# Nanobody side chains at the surface of a HicB family antitoxin

Target, a HicB family antitoxin from Eubacteriales: MKNSDLLHYKGYTARPEYSVEDRVFYGTILGIDDMVDFQSESAKDLEEQFHKAVDDYLKFCAEIGKEPQKKYSGLFNVRIPPELHRELSLLAQAEGISLNKAVEQAIRTMVQS

Starting nanobody: EVQLVESGGGLVEAGGSLRLSCVASGLTFSDYYMAWFRQVPGQEREFVSHITDDGFVRYYADSVKGRFTISRDNAKNAMYLQMNELKPDDTAVYYCAAVLATGKDGVVPGKIDFWGQGTQVTVSS

Predicted starting complex, target first:
Amino acid sequence: MKNSDLLHYKGYTARPEYSVEDRVFYGTILGIDDMVDFQSESAKDLEEQFHKAVDDYLKFCAEIGKEPQKKYSGLFNVRIPPELHRELSLLAQAEGISLNKAVEQAIRTMVQS
Amino acid sequence: EVQLVESGGGLVEAGGSLRLSCVASGLTFSDYYMAWFRQVPGQEREFVSHITDDGFVRYYADSVKGRFTISRDNAKNAMYLQMNELKPDDTAVYYCAAVLATGKDGVVPGKIDFWGQGTQVTVSS
């Protein structure tokens, strides 16, 4: 998944999709547990509907006193096979970087491809 | 006189589906955000979902996301709620609600301009 394939607005992200069956472009706000979706009959107008969806979400959260979900903190736990843990640790040591930095580099390669 | 009339409620077994309708009269339907709320006796009305005036943006409460789909047909002055994978906890009276889209007010119970009379949904286990 490439970052250039995503819509961005006020720290929120969505992936545009097309439904052949319904003949609409659509998307859902990514990276949050709340479910907000939007659609448009044209690709040109889909980004405008995304902006409206974000603004509607923020307004609704404010009205009900809910803290809007925004971004990931960058802090999370992973469980990987011990062999991979060892190999990555040894690679980080050989390159003079922390294990965290090596994980960041691997993730960056994956999300930028 | 503005009227919102719900229909489509009934008795259904857990895991089943229902489709609710709300037909509006006496207002310019396309000027309004529409919403569904539900209420169990002795509890406050609970927000379920809302849809923007043009139907292009929809929001769902955590308890129903992935199972319920809100929609509207402005040509028919109607809003719908497709309810799938129903659970006993979905048992409630479901209310149609309207709020003027251009206002700063959100889709919250104290800010709703018009309410329907409700339709009963009962999900047996």

The site combines a target strand (Met35 to Gln39), the loop before it, and a helix face running from Gln49 to Ile64. The nanobody's CDR2 and adjoining framework pair with the strand, while CDR2 and CDR3 both reach the helix. Numbering is sequential along each chain, with no antibody scheme.

All structures and binding outcomes here come from computation, not experiment. Each round changes the baseline, the best design so far, and swaps always name nanobody residues.

## CDR2 and CDR3 along the strand and helix

Round 1 combines Val57His and Arg58Asn in CDR2. Val57 rests against target Lys52 and Ala53, while Arg58 makes a backbone hydrogen bond and a salt bridge with target Asp37. Predicted affinity is lower, and the variant cannot be placed reliably. Losing the positive charge beside Asp37 is a plausible cause, as is putting a polar ring where valine sat.

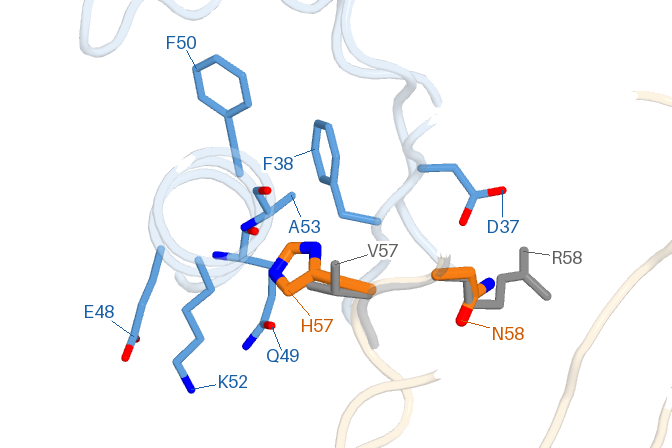
Val57His and Arg58Asn overlaid on the earlier pose near target Asp37, Lys52 and Ala53, with old side chains gray, new ones orange and target residues blue. Dashes in these pictures mark polar contacts in a single prediction; the text counts only contacts that most of the models share.

Round 2 makes Asp105Leu and Gly106Trp in CDR3, where the old residues only graze target Lys59 and Glu63, respectively. The pair is predicted to diminish binding. No dependable pose emerges, though removing a charge and replacing a flexible glycine with tryptophan could disturb the loop.

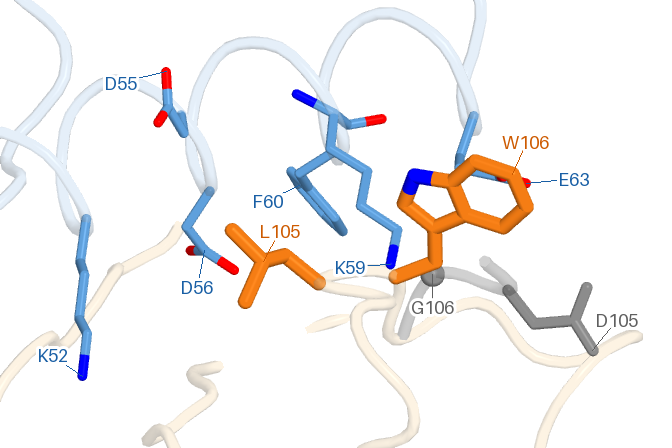
Asp105Leu and Gly106Trp overlaid on the earlier pose near target Lys59 and Glu63.

Round 3 tries Phe56Leu and Lys104Thr. Phe56 lies against target Gln39 and Gln49 and pairs with the Gln39 backbone, while the Lys104 backbone hydrogen-bonds to target Lys59. Predicted affinity rises sharply, making this the baseline. Leu56 keeps the backbone bond and the Gln49 contact, and Thr104 only brushes Lys59. No added contact explains the gain. Leucine may fit more easily, or removing a positive charge near Lys59 may help.

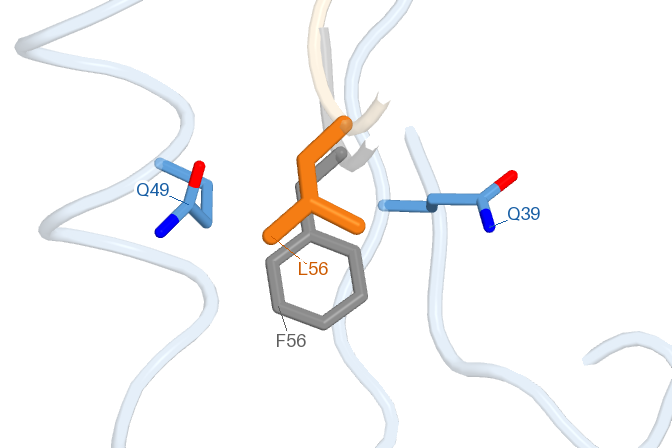
Phe56Leu beside target Gln39 and Gln49.

## CDR1 and the loops around the helix

Round 4 pairs Tyr33Trp in CDR1 with Arg58Tyr. Tyr33 leans on target Asp56 and hydrogen-bonds to it, and Arg58 holds target Asp37. Predicted binding is much weaker, with no trustworthy pose. Tyrosine cannot replace the salt bridge, and tryptophan may be too bulky beside Asp56.

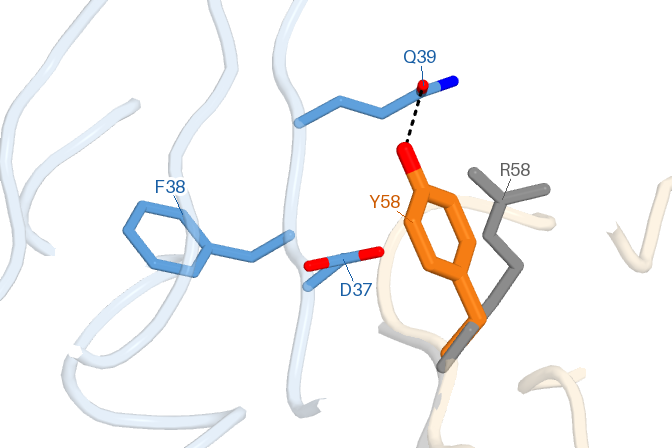
Arg58Tyr beside target Asp37, Phe38 and Gln39.

In round 5, Tyr33Asp replaces that same partner of Asp56, and Val107Ile changes a CDR3 residue with no steady target contact. Predicted affinity falls steeply. The placement is uncertain, but repulsion between the new aspartate and target Asp56 is a reasonable suspect.

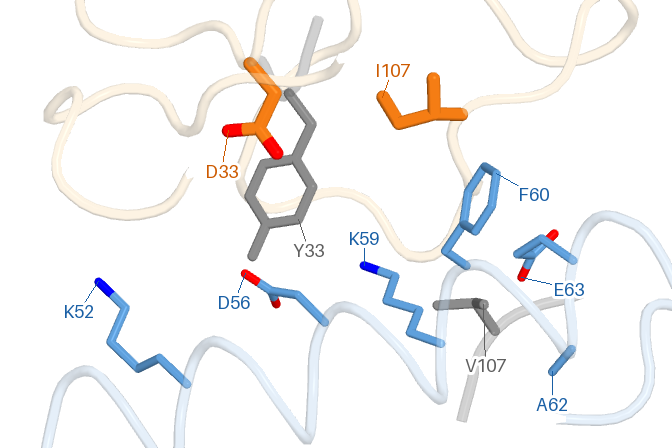
Tyr33Asp and Val107Ile near target Asp56, Lys59 and Ala62.

Round 6 brings Asp105Met and Gly110Ala. Asp105 skims target Lys59, and Gly110 skims target Ala62, Glu63 and Ile64. Predicted affinity is far lower, and the complex has no convincing arrangement. Such light contacts explain little, so the cost may lie in the shape of CDR3.

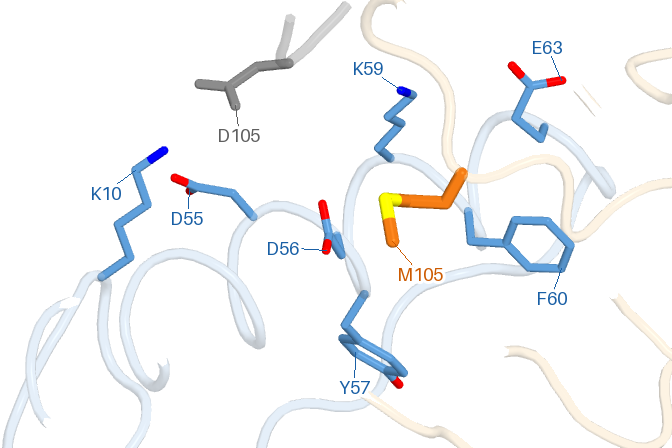
Asp105Met overlaid on the earlier pose near target Asp55, Asp56 and Lys59.

Round 7 tests Val57Ile and Val99Ile. Val57 sits on target Lys52 and Ala53, while Val99 in CDR3 lightly touches target Phe60 and Glu63. The swaps are predicted to boost binding, and both carry forward. Ile57 keeps its neighbors and also reaches target Phe38. Ile99 only grazes Phe60, and nanobody Thr52 loses its contact with target Lys52. The extra carbon at 57 probably fills space between strand and helix, though its effect is not isolated.

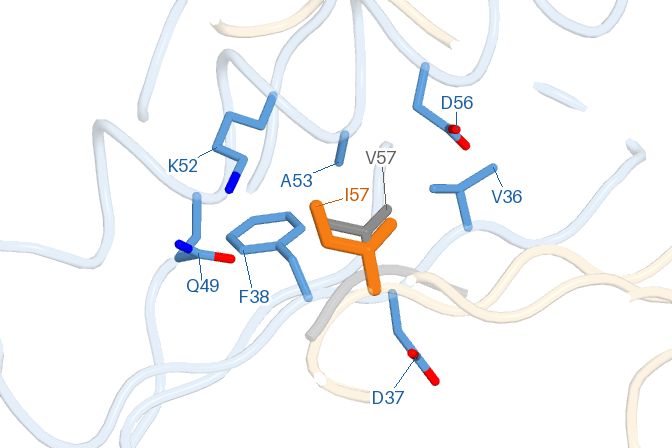
Val57Ile among target Phe38, Lys52 and Ala53.

## The rim of the site

Round 8 makes Asp54Gln and Pro109Lys. In this baseline, Asp54 has only a glancing contact with target Lys52, as does Pro109 with target Glu63. Predicted binding is far weaker. Neither new residue engages the target steadily. The loss may reflect weaker attraction to Lys52 or a CDR3 loosened without its proline.

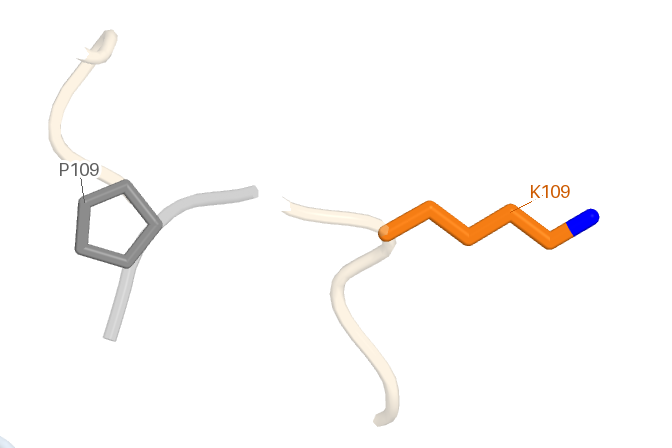
Pro109Lys, with the old binder overlaid on the new pose and no target residue close enough to draw.

Round 9 combines Arg58Ala and Val107Ile. Arg58 pairs with target Asp37, and Val107 now rests against target Lys59. Predicted affinity drops heavily, and no pose is reliable. Alanine removes the salt bridge, but Ile107 also appeared in round 5 and may share the blame.

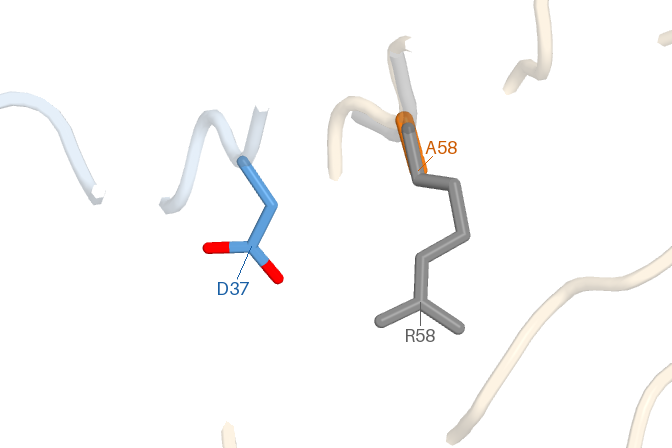
Arg58Ala beside target Asp37.

Round 10 introduces Thr52Tyr in CDR2 and Lys111Asn in CDR3, whose old side chains sit at the edge of contact with target Asp56 and Glu63, respectively. This is predicted to diminish binding greatly. The pose is unresolved. Tyrosine might crowd the helix, and asparagine gives up a charge that complements Glu63.

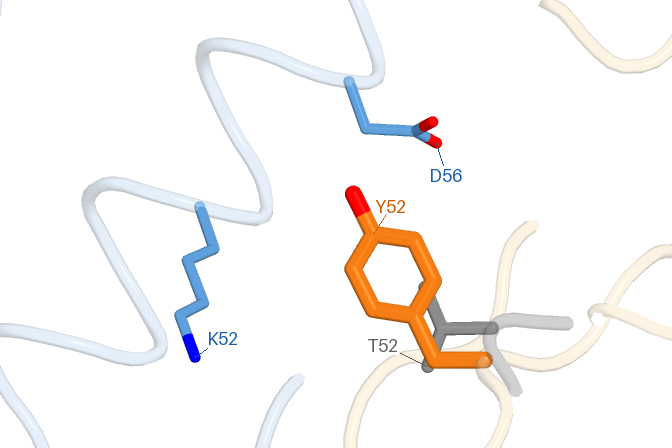
Thr52Tyr near target Lys52 and Asp56.

Round 11 swaps two neighbors that both brush target Glu63, with Gly110Glu and Lys111Tyr. Predicted affinity is much lower. Glu110 stays marginally in touch with Glu63 and Tyr111 makes no lasting contact, although nanobody Ile99 settles against target Phe60. Adding a negative charge and removing a positive one beside a glutamate is probably unfavorable, and losing glycine may also strain the loop.

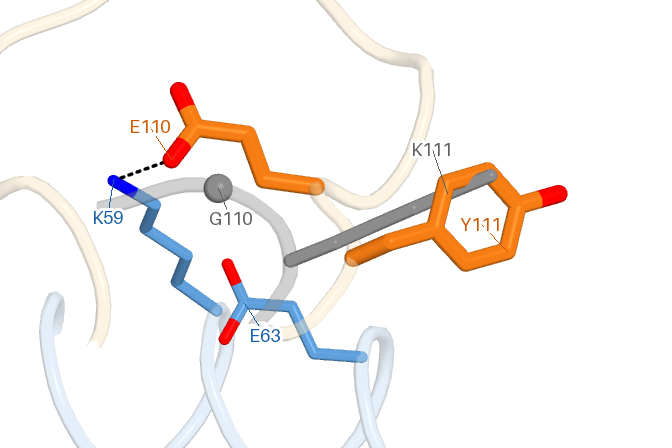
Gly110Glu and Lys111Tyr near target Lys59 and Glu63.

## The helix face from Lys52 to Glu63

Round 12 tries Tyr33Asn and Val107Tyr. By now Tyr33 only grazes target Asp56, while Val107 lies against target Lys59. Predicted binding is stronger, so this becomes the baseline. Asn33 also only grazes Asp56, but Tyr107 covers both Lys59 and Ala62. Nanobody Ala35 gains contact with target Phe60, and His50 and Thr52 close in on Asp56. Meanwhile, nanobody Phe37 and Lys65 lose their packing against target Phe60 and Asp33, respectively.

The ring at 107 probably offers the helix a broader surface than valine or isoleucine. Asparagine may let the helix approach, having neither tryptophan's bulk nor aspartate's charge.

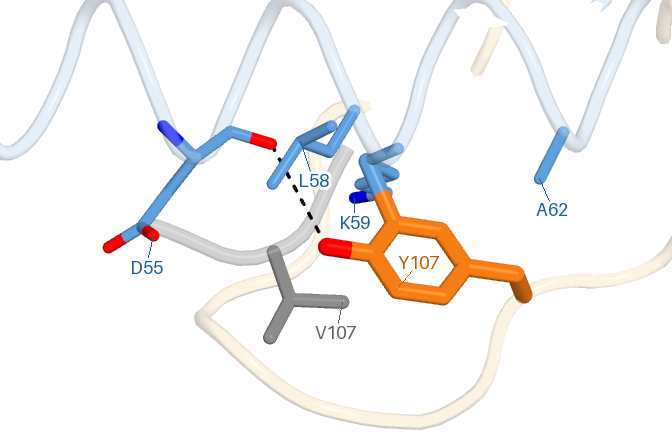
Val107Tyr near target Lys59 and Ala62, with the old binder overlaid on the new pose.

Round 13 pairs Ile57Asn with Tyr107Val. Ile57 contacts target Phe38, Lys52 and Ala53, and Tyr107 spans target Lys59 and Ala62. Predicted affinity falls. Asn57 hydrogen-bonds to target Gln49 but keeps only Ala53 of its former neighbors, and Val107 keeps only Ala62. Nanobody Arg58 gains a backbone hydrogen bond to target Asp37. The new polar contacts apparently do not repay the lost packing.

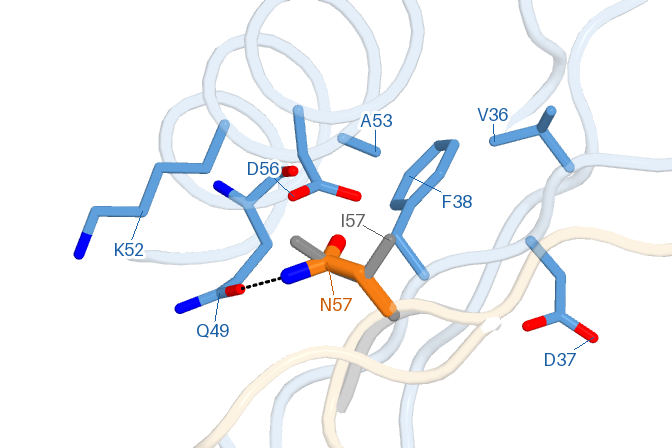
Ile57Asn among target Phe38, Gln49, Lys52 and Ala53.

Round 14 makes His50Asn and Gly110Thr. His50 in CDR2 hydrogen-bonds to target Asp56 and presses against both it and Phe60, while Gly110 now pairs with the target Glu63 backbone. Predicted binding is much weaker. Asn50 only skims Phe60, and Thr110 only skims Lys59 and Glu63, leaving both hydrogen bonds broken. Nanobody Ala35, Thr52 and Tyr59 also lose contact with target Phe60, Asp56 and Cys61, respectively. Asparagine may be too short to bridge the helix face, and threonine may resist the backbone shape glycine allows.

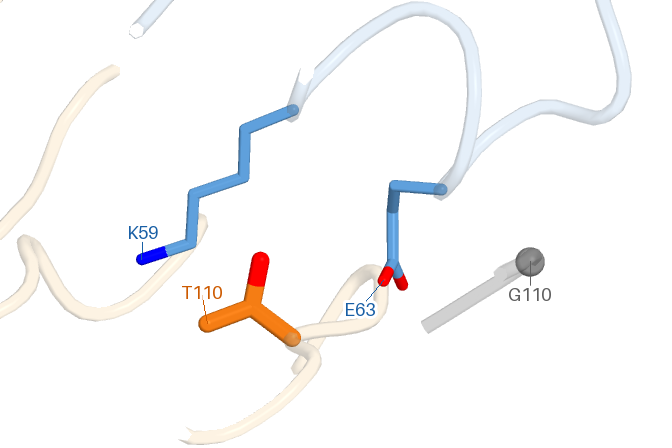
Gly110Thr near target Lys59 and Glu63, with the old binder overlaid on the new pose.

## The strand edge at Gln39

Round 15 tests Leu56Pro and Val108Glu. Leu56 now rests on target Gln39 as well as pairing with its backbone, and Val108 has no steady partner. Predicted affinity is lower. Pro56 retains only faint contacts with target Asp37, Phe38, Gln39 and Gln49. Glu108 brushes target Ala62 and Glu63, and nanobody Thr102 loses a hydrogen bond to target Lys59. Proline has no backbone NH and likely disrupts strand pairing, while Glu108 may repel Glu63.

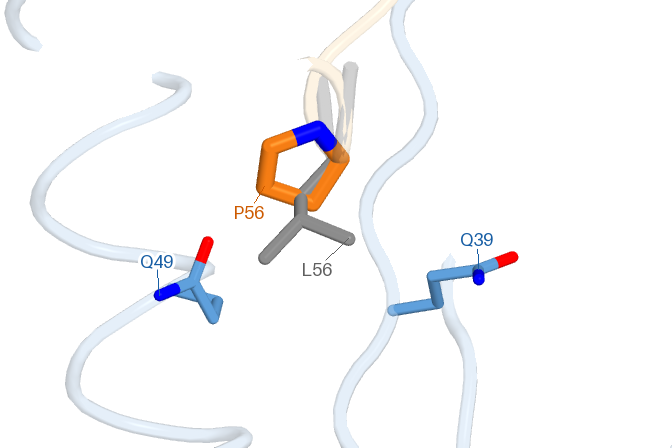
Leu56Pro beside target Gln39 and Gln49.

Round 16 changes the same residues, the Gln39 partner and the unengaged valine, with Leu56Gly and Val108Leu. Predicted affinity falls a long way. Gly56 keeps the backbone bond but loses the packing, Leu108 hardly reaches target Glu63, and nanobody Thr102 loses its backbone hydrogen bond to target Lys59. The bond to Gln39 alone seems insufficient, though these contacts do not explain why the fall exceeds that with proline.

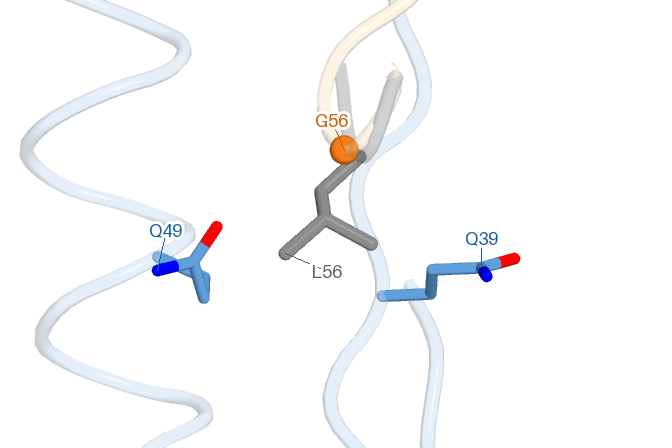
Leu56Gly beside target Gln39 and Gln49.

## The whole interface

The best design is the round 12 baseline, carrying Tyr33Asn, Phe56Leu, Val57Ile, Val99Ile, Lys104Thr and Val107Tyr. Its predicted affinity is far higher than at the start, and its interface is modelled with confidence.

Final nanobody: EVQLVESGGGLVEAGGSLRLSCVASGLTFSDYNMAWFRQVPGQEREFVSHITDDGLIRYYADSVKGRFTISRDNAKNAMYLQMNELKPDDTAVYYCAAILATGTDGYVPGKIDFWGQGTQVTVSS

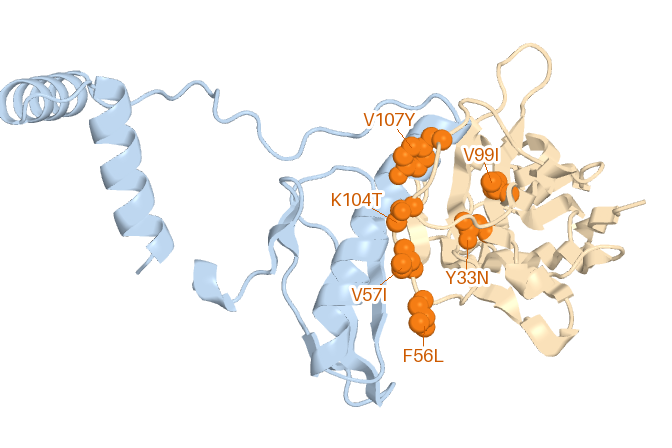
The final complex, with the target pale blue, the nanobody pale orange and side chains that differ from the start as orange spheres.

Along the strand, the predictions favor backbone pairing from nanobody positions 56, 58 and 60 to target Gln39, Asp37 and Met35. They favor medium-sized aliphatic side chains at 56 and 57, and arginine at 58 opposite Asp37. Nanobody Tyr59, never varied, links target Asp34 and Val36 to Tyr57, Phe60 and Cys61 on the helix.

On the helix, they favor histidine at 50 against target Asp56 and Phe60, with nanobody Phe37 and Phe47 covering the hydrophobic Phe60 and Ile64 patch. Small, neutral polar residues suit 33 and 52. In CDR3, the preferred arrangement has Thr102 hydrogen-bonding to target Lys59, tyrosine at 107 over Lys59 and Ala62, and Pro109, Gly110 and Lys111 running along Ala62 and Glu63.

The predictions disfavor replacing Arg58 or Gly110, proline or glycine at 56, polar residues at 57, hydrophobic replacements for Asp105, and new negative charge near target Asp56 or Glu63. Because every swap came with a partner, each preference is an inference from pairs.